A serine in a loop of the mRNA interferase MazF3, from Actinomycetes, sat where the CDR1 and CDR3 loops of a nanobody met on its surface. All structures and changes in binding described here were predicted, not measured.

Target sequence: MRPIHAAHLDKTRLVLILTREIVRPHLNRVTVAPISSTIRGLSTEVPVGTANGLDHDSVISCDNIVTMPVAALGRHLGYLLPAQEEDLSAAIRAAFDLD

Starting nanobody: EVQLQASGGGLVQAGGSLRLSCAASRSISGVINEGWYRQAPGKQRELVASIYLSGYTLYPDSVKGRFAISRDNAENTVYLQMNSLKPEDTAVYYCNTLTASDVHFWGQGTQVTVSS

With each chain numbered sequentially, that serine was target S43. Binder I32 and L98 rested against it, while binder A100 and D102 hydrogen-bonded to it. CDR2 covered two other surfaces: binder L53 and S54 met a target helix around D87, and binder Y52, Y56 and L58 gathered around P47 on a target strand. Framework K64 formed a salt bridge with target D57.

Every mutation was made in the nanobody. Each design was built from and compared with the best so far, called the reference, which was initially the starting sequence.

## Design 1: positions 52 and 56

Mutating Y to L at position 52 and Y to G at position 56 was predicted to impair binding severely. Both CDR2 tyrosines had lain against target P47, and Y56 had also touched target V48 and Q84 and hydrogen-bonded to the backbone of V48 and G49. The variant could not be placed reliably. Stripping aromatic rings from around a proline plausibly hurt, though neither mutation was isolated.

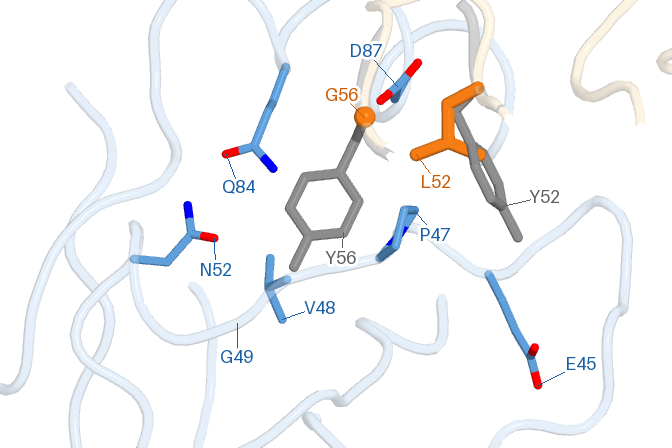
Y to L at position 52 and Y to G at position 56, overlaid on the reference pose, with old side chains gray, new ones orange and target residues including P47, V48 and Q84 blue. Dashes in these pictures mark polar contacts in a single prediction; the description keeps to bonds found in a majority of the models.

## Design 2: position 98

L to M at position 98, in CDR3, was expected to reduce affinity. Both side chains touched target S43, so the contacts did not explain the loss. Branched leucine may have fitted more snugly than flexible methionine.

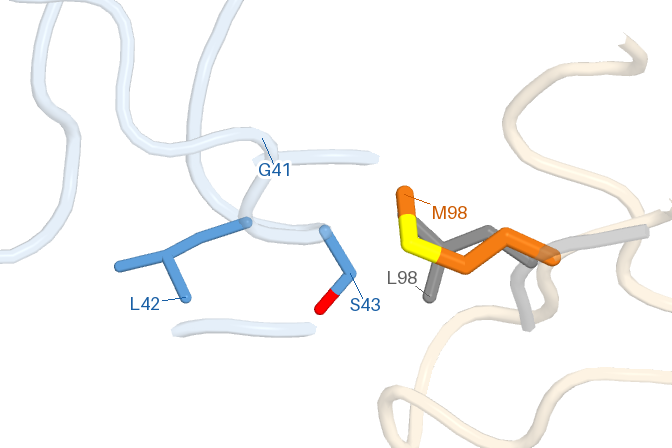
L to M at position 98, beside target G41, L42 and S43.

## Design 3: positions 52 and 102

Together, Y to V at position 52 and D to G at position 102 were predicted to destabilize the complex greatly. No dependable binding mode emerged. Valine lacked the ring that had met target P47, and glycine lacked the carboxylate suited to hydrogen bonding with target S43. Either loss could have contributed.

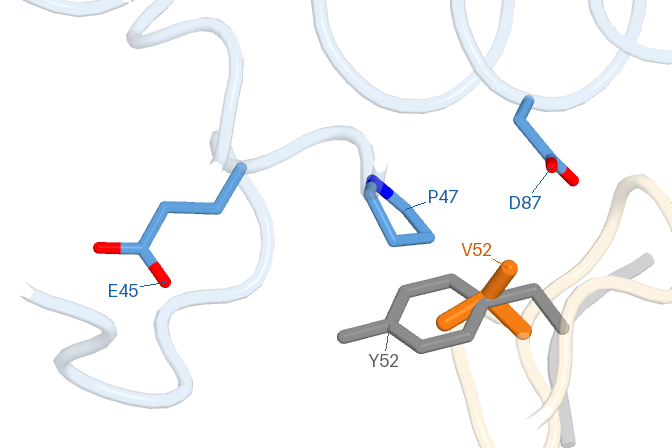
Y to V at position 52, overlaid on the reference pose near target E45, P47 and D87.

## Design 4: position 53

Changing L to G at position 53 was expected to reduce affinity sharply. This CDR2 leucine had leaned on target E86 while its backbone hydrogen-bonded to target D87. With glycine, the nanobody's placement became uncertain, perhaps because the packing surface was gone and the loop looser.

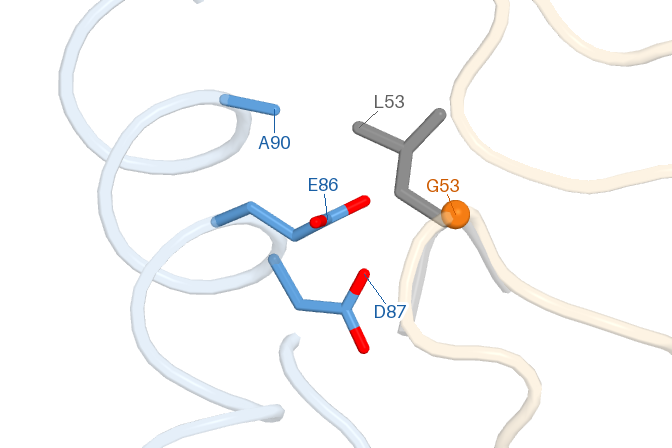
L to G at position 53, with target E86, D87 and A90.

## Design 5: positions 52 and 98

A design pairing Y to V at position 52 with L to T at position 98 was predicted to impair binding heavily. The original residues had touched target P47 and S43, respectively. Both replacements were shorter and may have fallen short of those partners, but the model was too uncertain to show this.

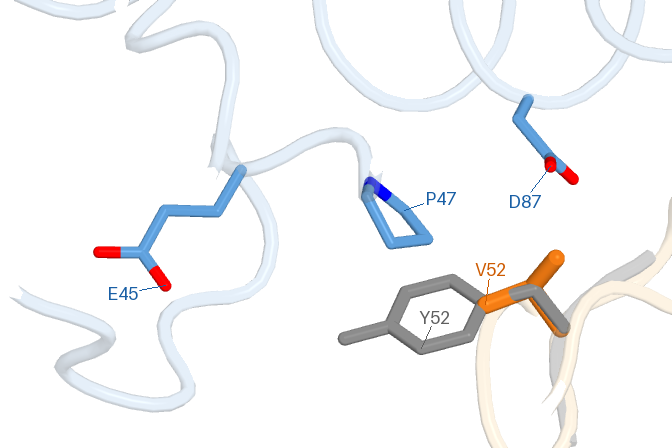
Y to V at position 52, superimposed on the reference pose beside target E45, P47 and D87.

## Design 6: position 52

On its own, Y to V at position 52 was predicted to destabilize the complex greatly, again leaving no clear binding orientation. Valine was therefore enough for a large loss without the accompanying mutations of designs 3 and 5. It probably could not replace the broad phenol group beside target P47.

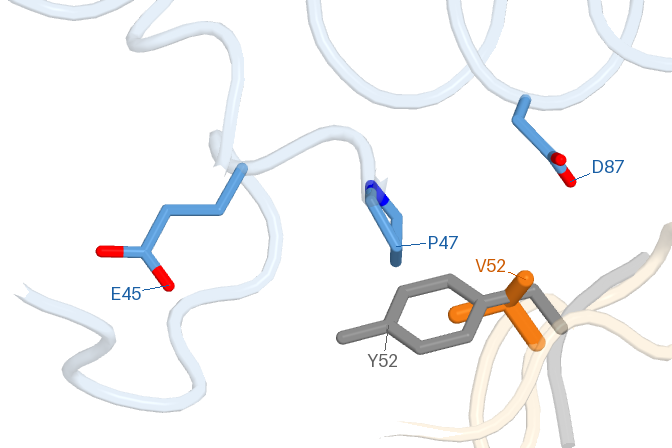
Y to V at position 52, with target E45, P47 and D87.

## Design 7: position 54

S to G at position 54, in CDR2, was expected to reduce affinity. Glycine kept the backbone hydrogen bond to target D87 but lost the side-chain bond and the packing against target A83 and Q84. Elsewhere, binder L58, L98 and A100 lost their packing against target D57, S43 and A94, respectively. The serine may thus have helped seat the whole nanobody.

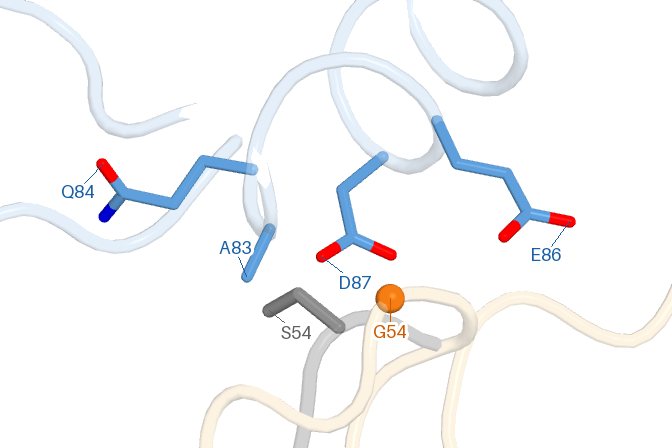
S to G at position 54, near target A83, Q84 and D87.

## Design 8: position 52

The mutation Y to F at position 52 was predicted to impair binding severely. Phenylalanine still lay against target P47, so the contacts left the result unexplained. The missing hydroxyl apparently mattered, although no hydrogen bond from it to the target had been identified. A ring alone was not enough.

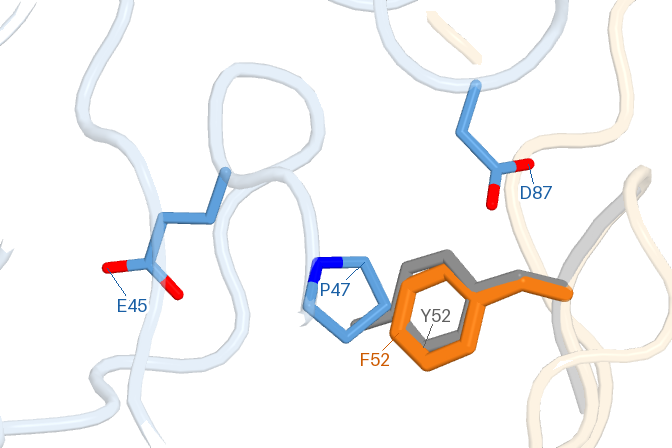
Y to F at position 52, beside target E45, P47 and D87.

## Design 9: positions 53 and 56

Combining L to K at position 53 with Y to W at position 56 was expected to reduce affinity greatly. The complex had no trustworthy arrangement. Lysine might have complemented acidic target E86 and D87, while tryptophan was bulkier than tyrosine and lacked its hydroxyl for bonding to the target strand. Their separate effects remained unknown.

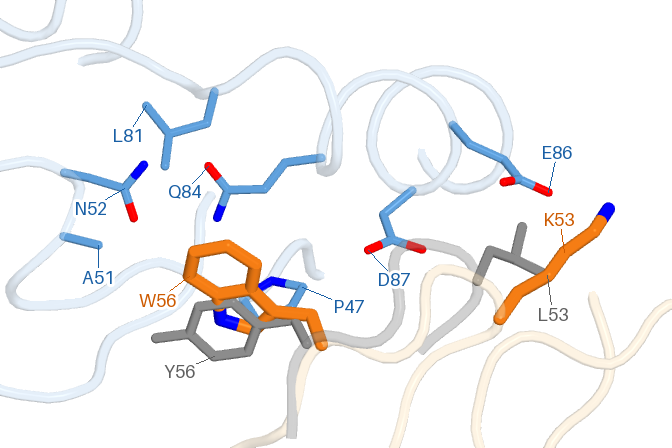
L to K at position 53 and Y to W at position 56, with target P47, Q84, E86 and D87.

## Design 10: positions 58 and 103

With L to I at position 58 and V to E at position 103, predicted binding was essentially unchanged, and neither mutation was kept. In CDR2, isoleucine retained leucine's contact with target P47 but lost that with target D57. Position 103, in CDR3, made no lasting target contact with either side chain.

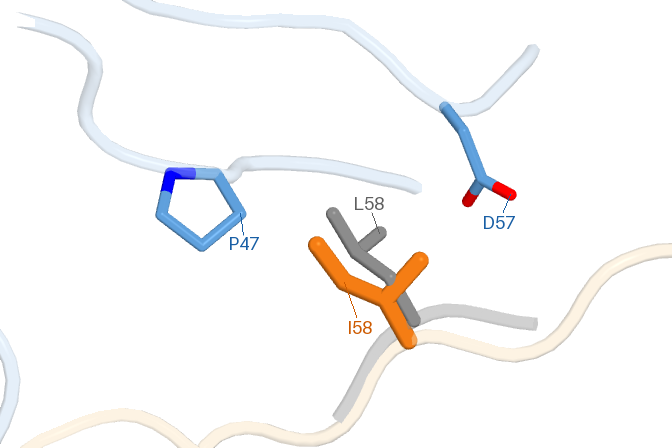
L to I at position 58, near target P47 and D57.

## Design 11: position 98

L to E at position 98 was predicted to destabilize the complex strongly, and the nanobody could no longer be positioned with confidence. Leucine had offered target S43 a nonpolar surface, where a charge was probably costly to bury. Alongside the methionine result, this suggested that both shape and hydrophobicity counted.

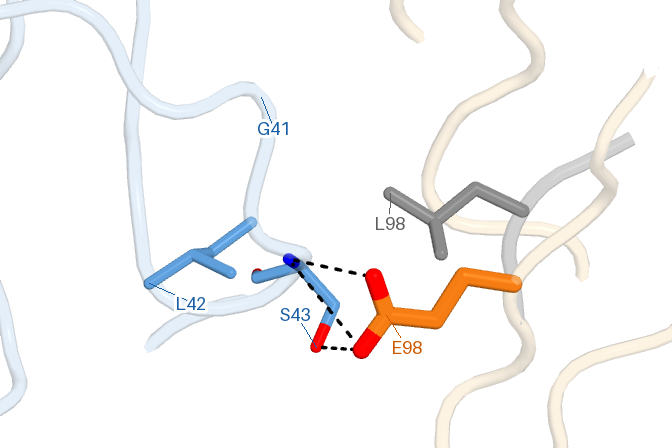
L to E at position 98, beside target G41, L42 and S43.

## Design 12: position 102

Mutating D to Y at position 102 was expected to reduce affinity steeply. The CDR3 aspartate had hydrogen-bonded to both the backbone and side chain of target S43. Tyrosine gave no reliable pose, and its large, neutral ring was probably unable to reproduce that compact polar fit.

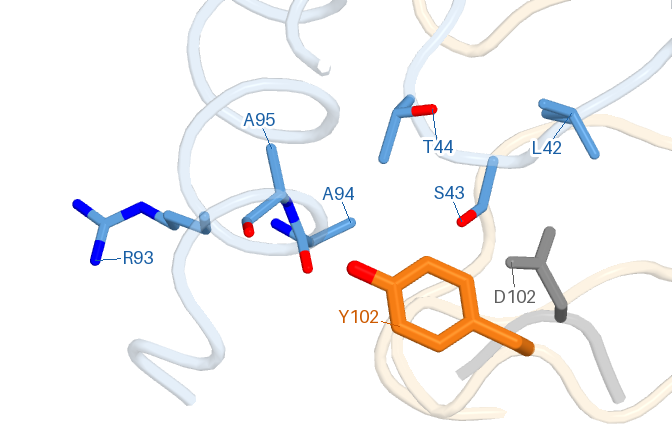
D to Y at position 102, overlaid on the reference pose near target L42, S43 and A94.

## Design 13: position 54

S to D at position 54 was predicted to impair binding severely, leaving the binding geometry unresolved. Serine's hydroxyl had bonded to target D87, whereas aspartate would bring like charges together. Repulsion could explain why this cost more than simply removing the side chain in design 7.

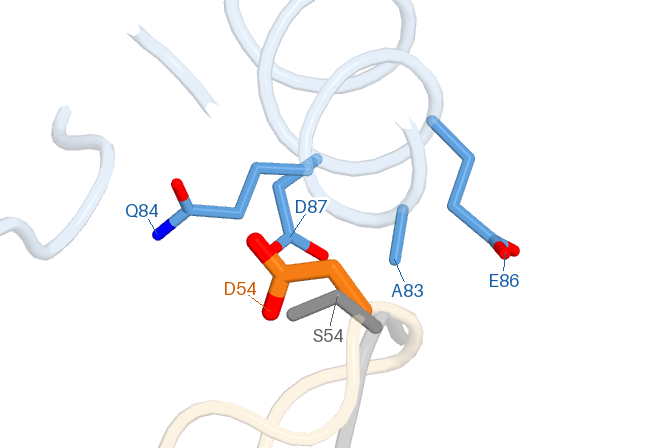
S to D at position 54, overlaid on the reference pose near target A83, Q84, E86 and D87.

## Design 14: position 32

In CDR1, I to Y at position 32 was predicted to destabilize the complex greatly. Isoleucine had nestled against target S43 and A90, bridging loop and helix. No convincing placement was found with tyrosine, which may have been too large for that space.

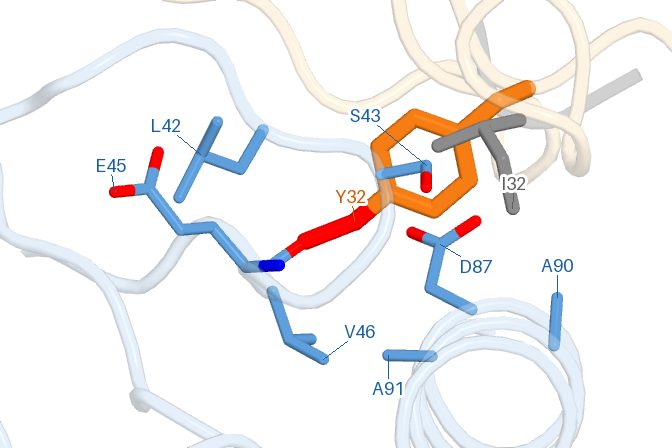
I to Y at position 32, among target S43, E45, D87 and A90.

## Design 15: position 57

T to A at position 57 was expected to enhance affinity, and this design became the reference. Neither residue contacted the target consistently, so direct contacts offered no explanation. Lying between binder Y56 and L58, alanine may have helped CDR2 present those neighbours.

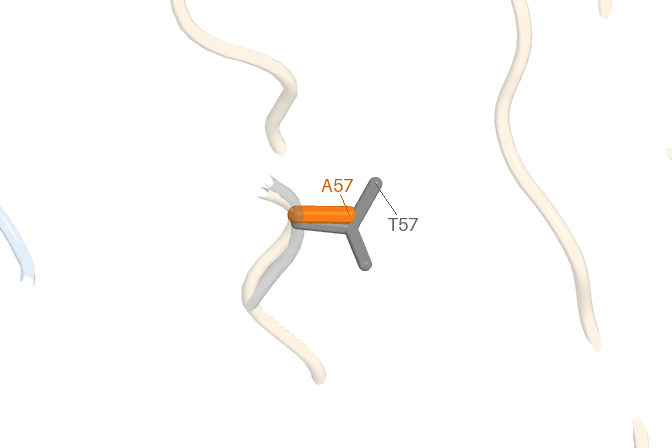
T to A at position 57, with no target residue close enough to be drawn.

## Design 16: position 59

Changing Y to R at position 59 left predicted affinity about the same, so tyrosine stayed. Both residues only grazed target D57 from the edge of CDR2. Arginine brought a complementary charge but formed no steady salt bridge.

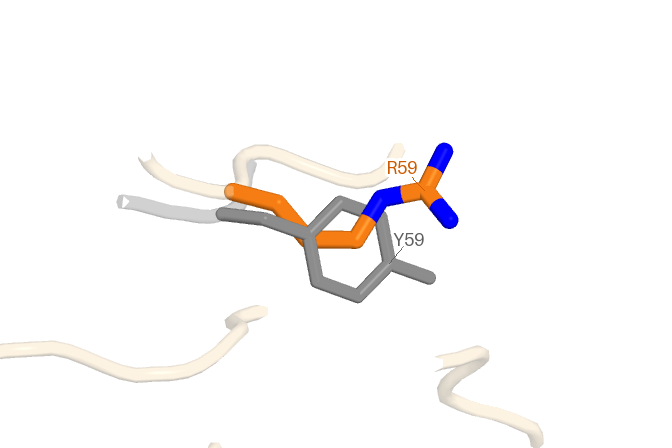
Y to R at position 59, with no target residue near enough to appear.

## Design 17: position 101

S to N at position 101 was predicted to improve binding, and it joined A57 in the reference. Serine had made no steady contact, whereas asparagine brushed target S43, A94 and D97. Binder D102 gained packing against target L42 and a backbone hydrogen bond to target S43, while binder A100 lost its own bond to that serine. The benefit may have come from a small resettling of CDR3.

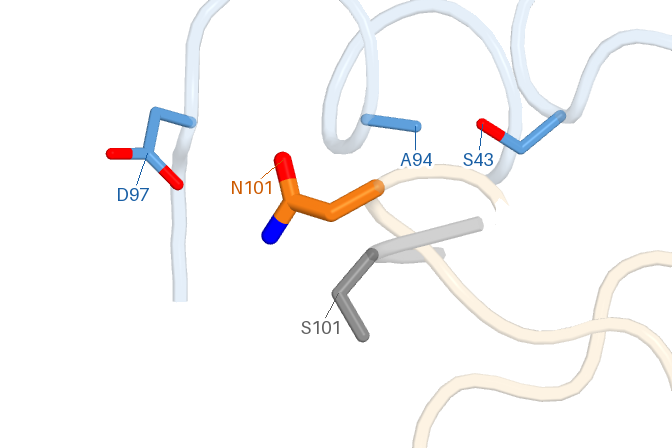
S to N at position 101, with target S43, A94 and D97.

## Design 18: positions 53 and 102

L to K at position 53 together with D to H at position 102 was expected to reduce affinity drastically. No well-defined complex resulted. Histidine may have disrupted aspartate's hydrogen bonds to target S43, and lysine may have disturbed leucine's fit against target E86, but neither was tested alone.

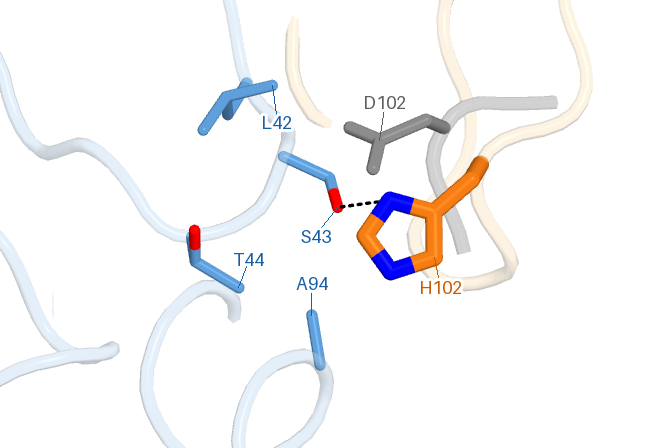
D to H at position 102, near target L42, S43, T44 and A94.

## Design 19: positions 30 and 99

G to R at position 30 and T to I at position 99 were together predicted to stabilize the complex, and both were kept. In CDR1, where glycine had made no steady contact, arginine formed a salt bridge with target D97. Position 99, in CDR3, only skimmed target S43 before and after. The new charge pair was a plausible contributor, but the two mutations were not separated.

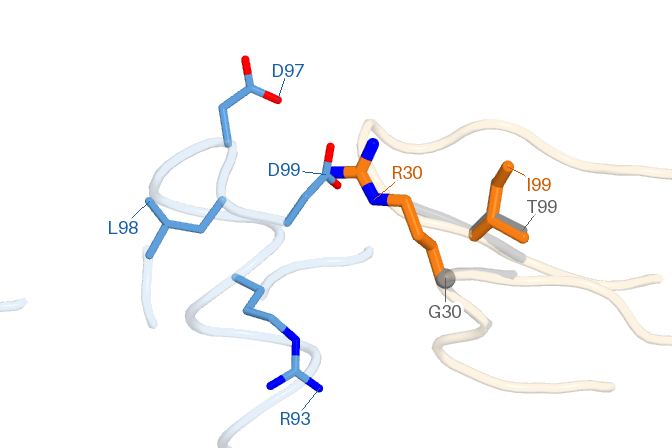
G to R at position 30 and T to I at position 99, with target R93, D97, L98 and D99.

## The final nanobody

Design 19 was the best overall, carrying R30, A57, I99 and N101. These mutations were collectively expected to enhance affinity greatly over the start, and the interface was modelled with confidence. In it, the backbone of binder N101 hydrogen-bonded to target S43, and binder Y56 had gained a hydrogen bond to target D57 while losing its packing against Q84.

Final sequence: EVQLQASGGGLVQAGGSLRLSCAASRSISRVINEGWYRQAPGKQRELVASIYLSGYALYPDSVKGRFAISRDNAENTVYLQMNSLKPEDTAVYYCNTLIANDVHFWGQGTQVTVSS

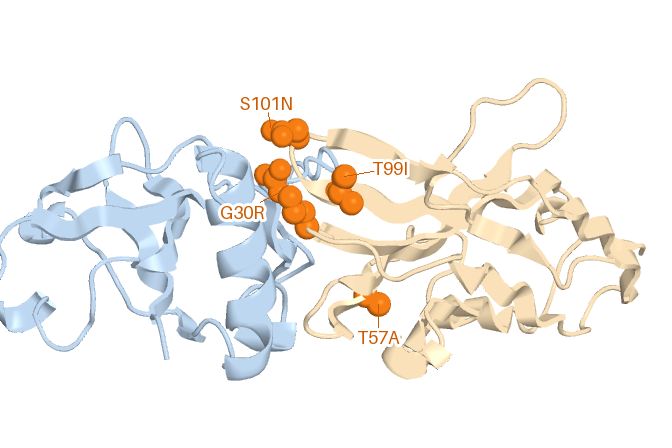
The whole final complex, with the target pale blue, the binder pale orange and side chains that differ from the start as orange spheres.

## What MazF3 wanted from a binder

Around target S43, the predictions favored branched nonpolar side chains, binder I32 and L98, beside the hydrogen-bonding D102. At target P47 they favored tyrosine at position 52, hydroxyl included, and probably at 56, which was never mutated alone. Against the acidic helix they favored leucine at 53 and a small hydrogen-bond donor, serine, at 54.

Predicted gains came from the margins of this core: alanine at 57, asparagine at 101, and arginine at 30, facing target D97, in combination with isoleucine at 99. The changes to avoid were glycine at 53 or 54, negative charge at 54 or 98, a bulky ring at 32 or 102, and even conservative replacements at 52 and 98.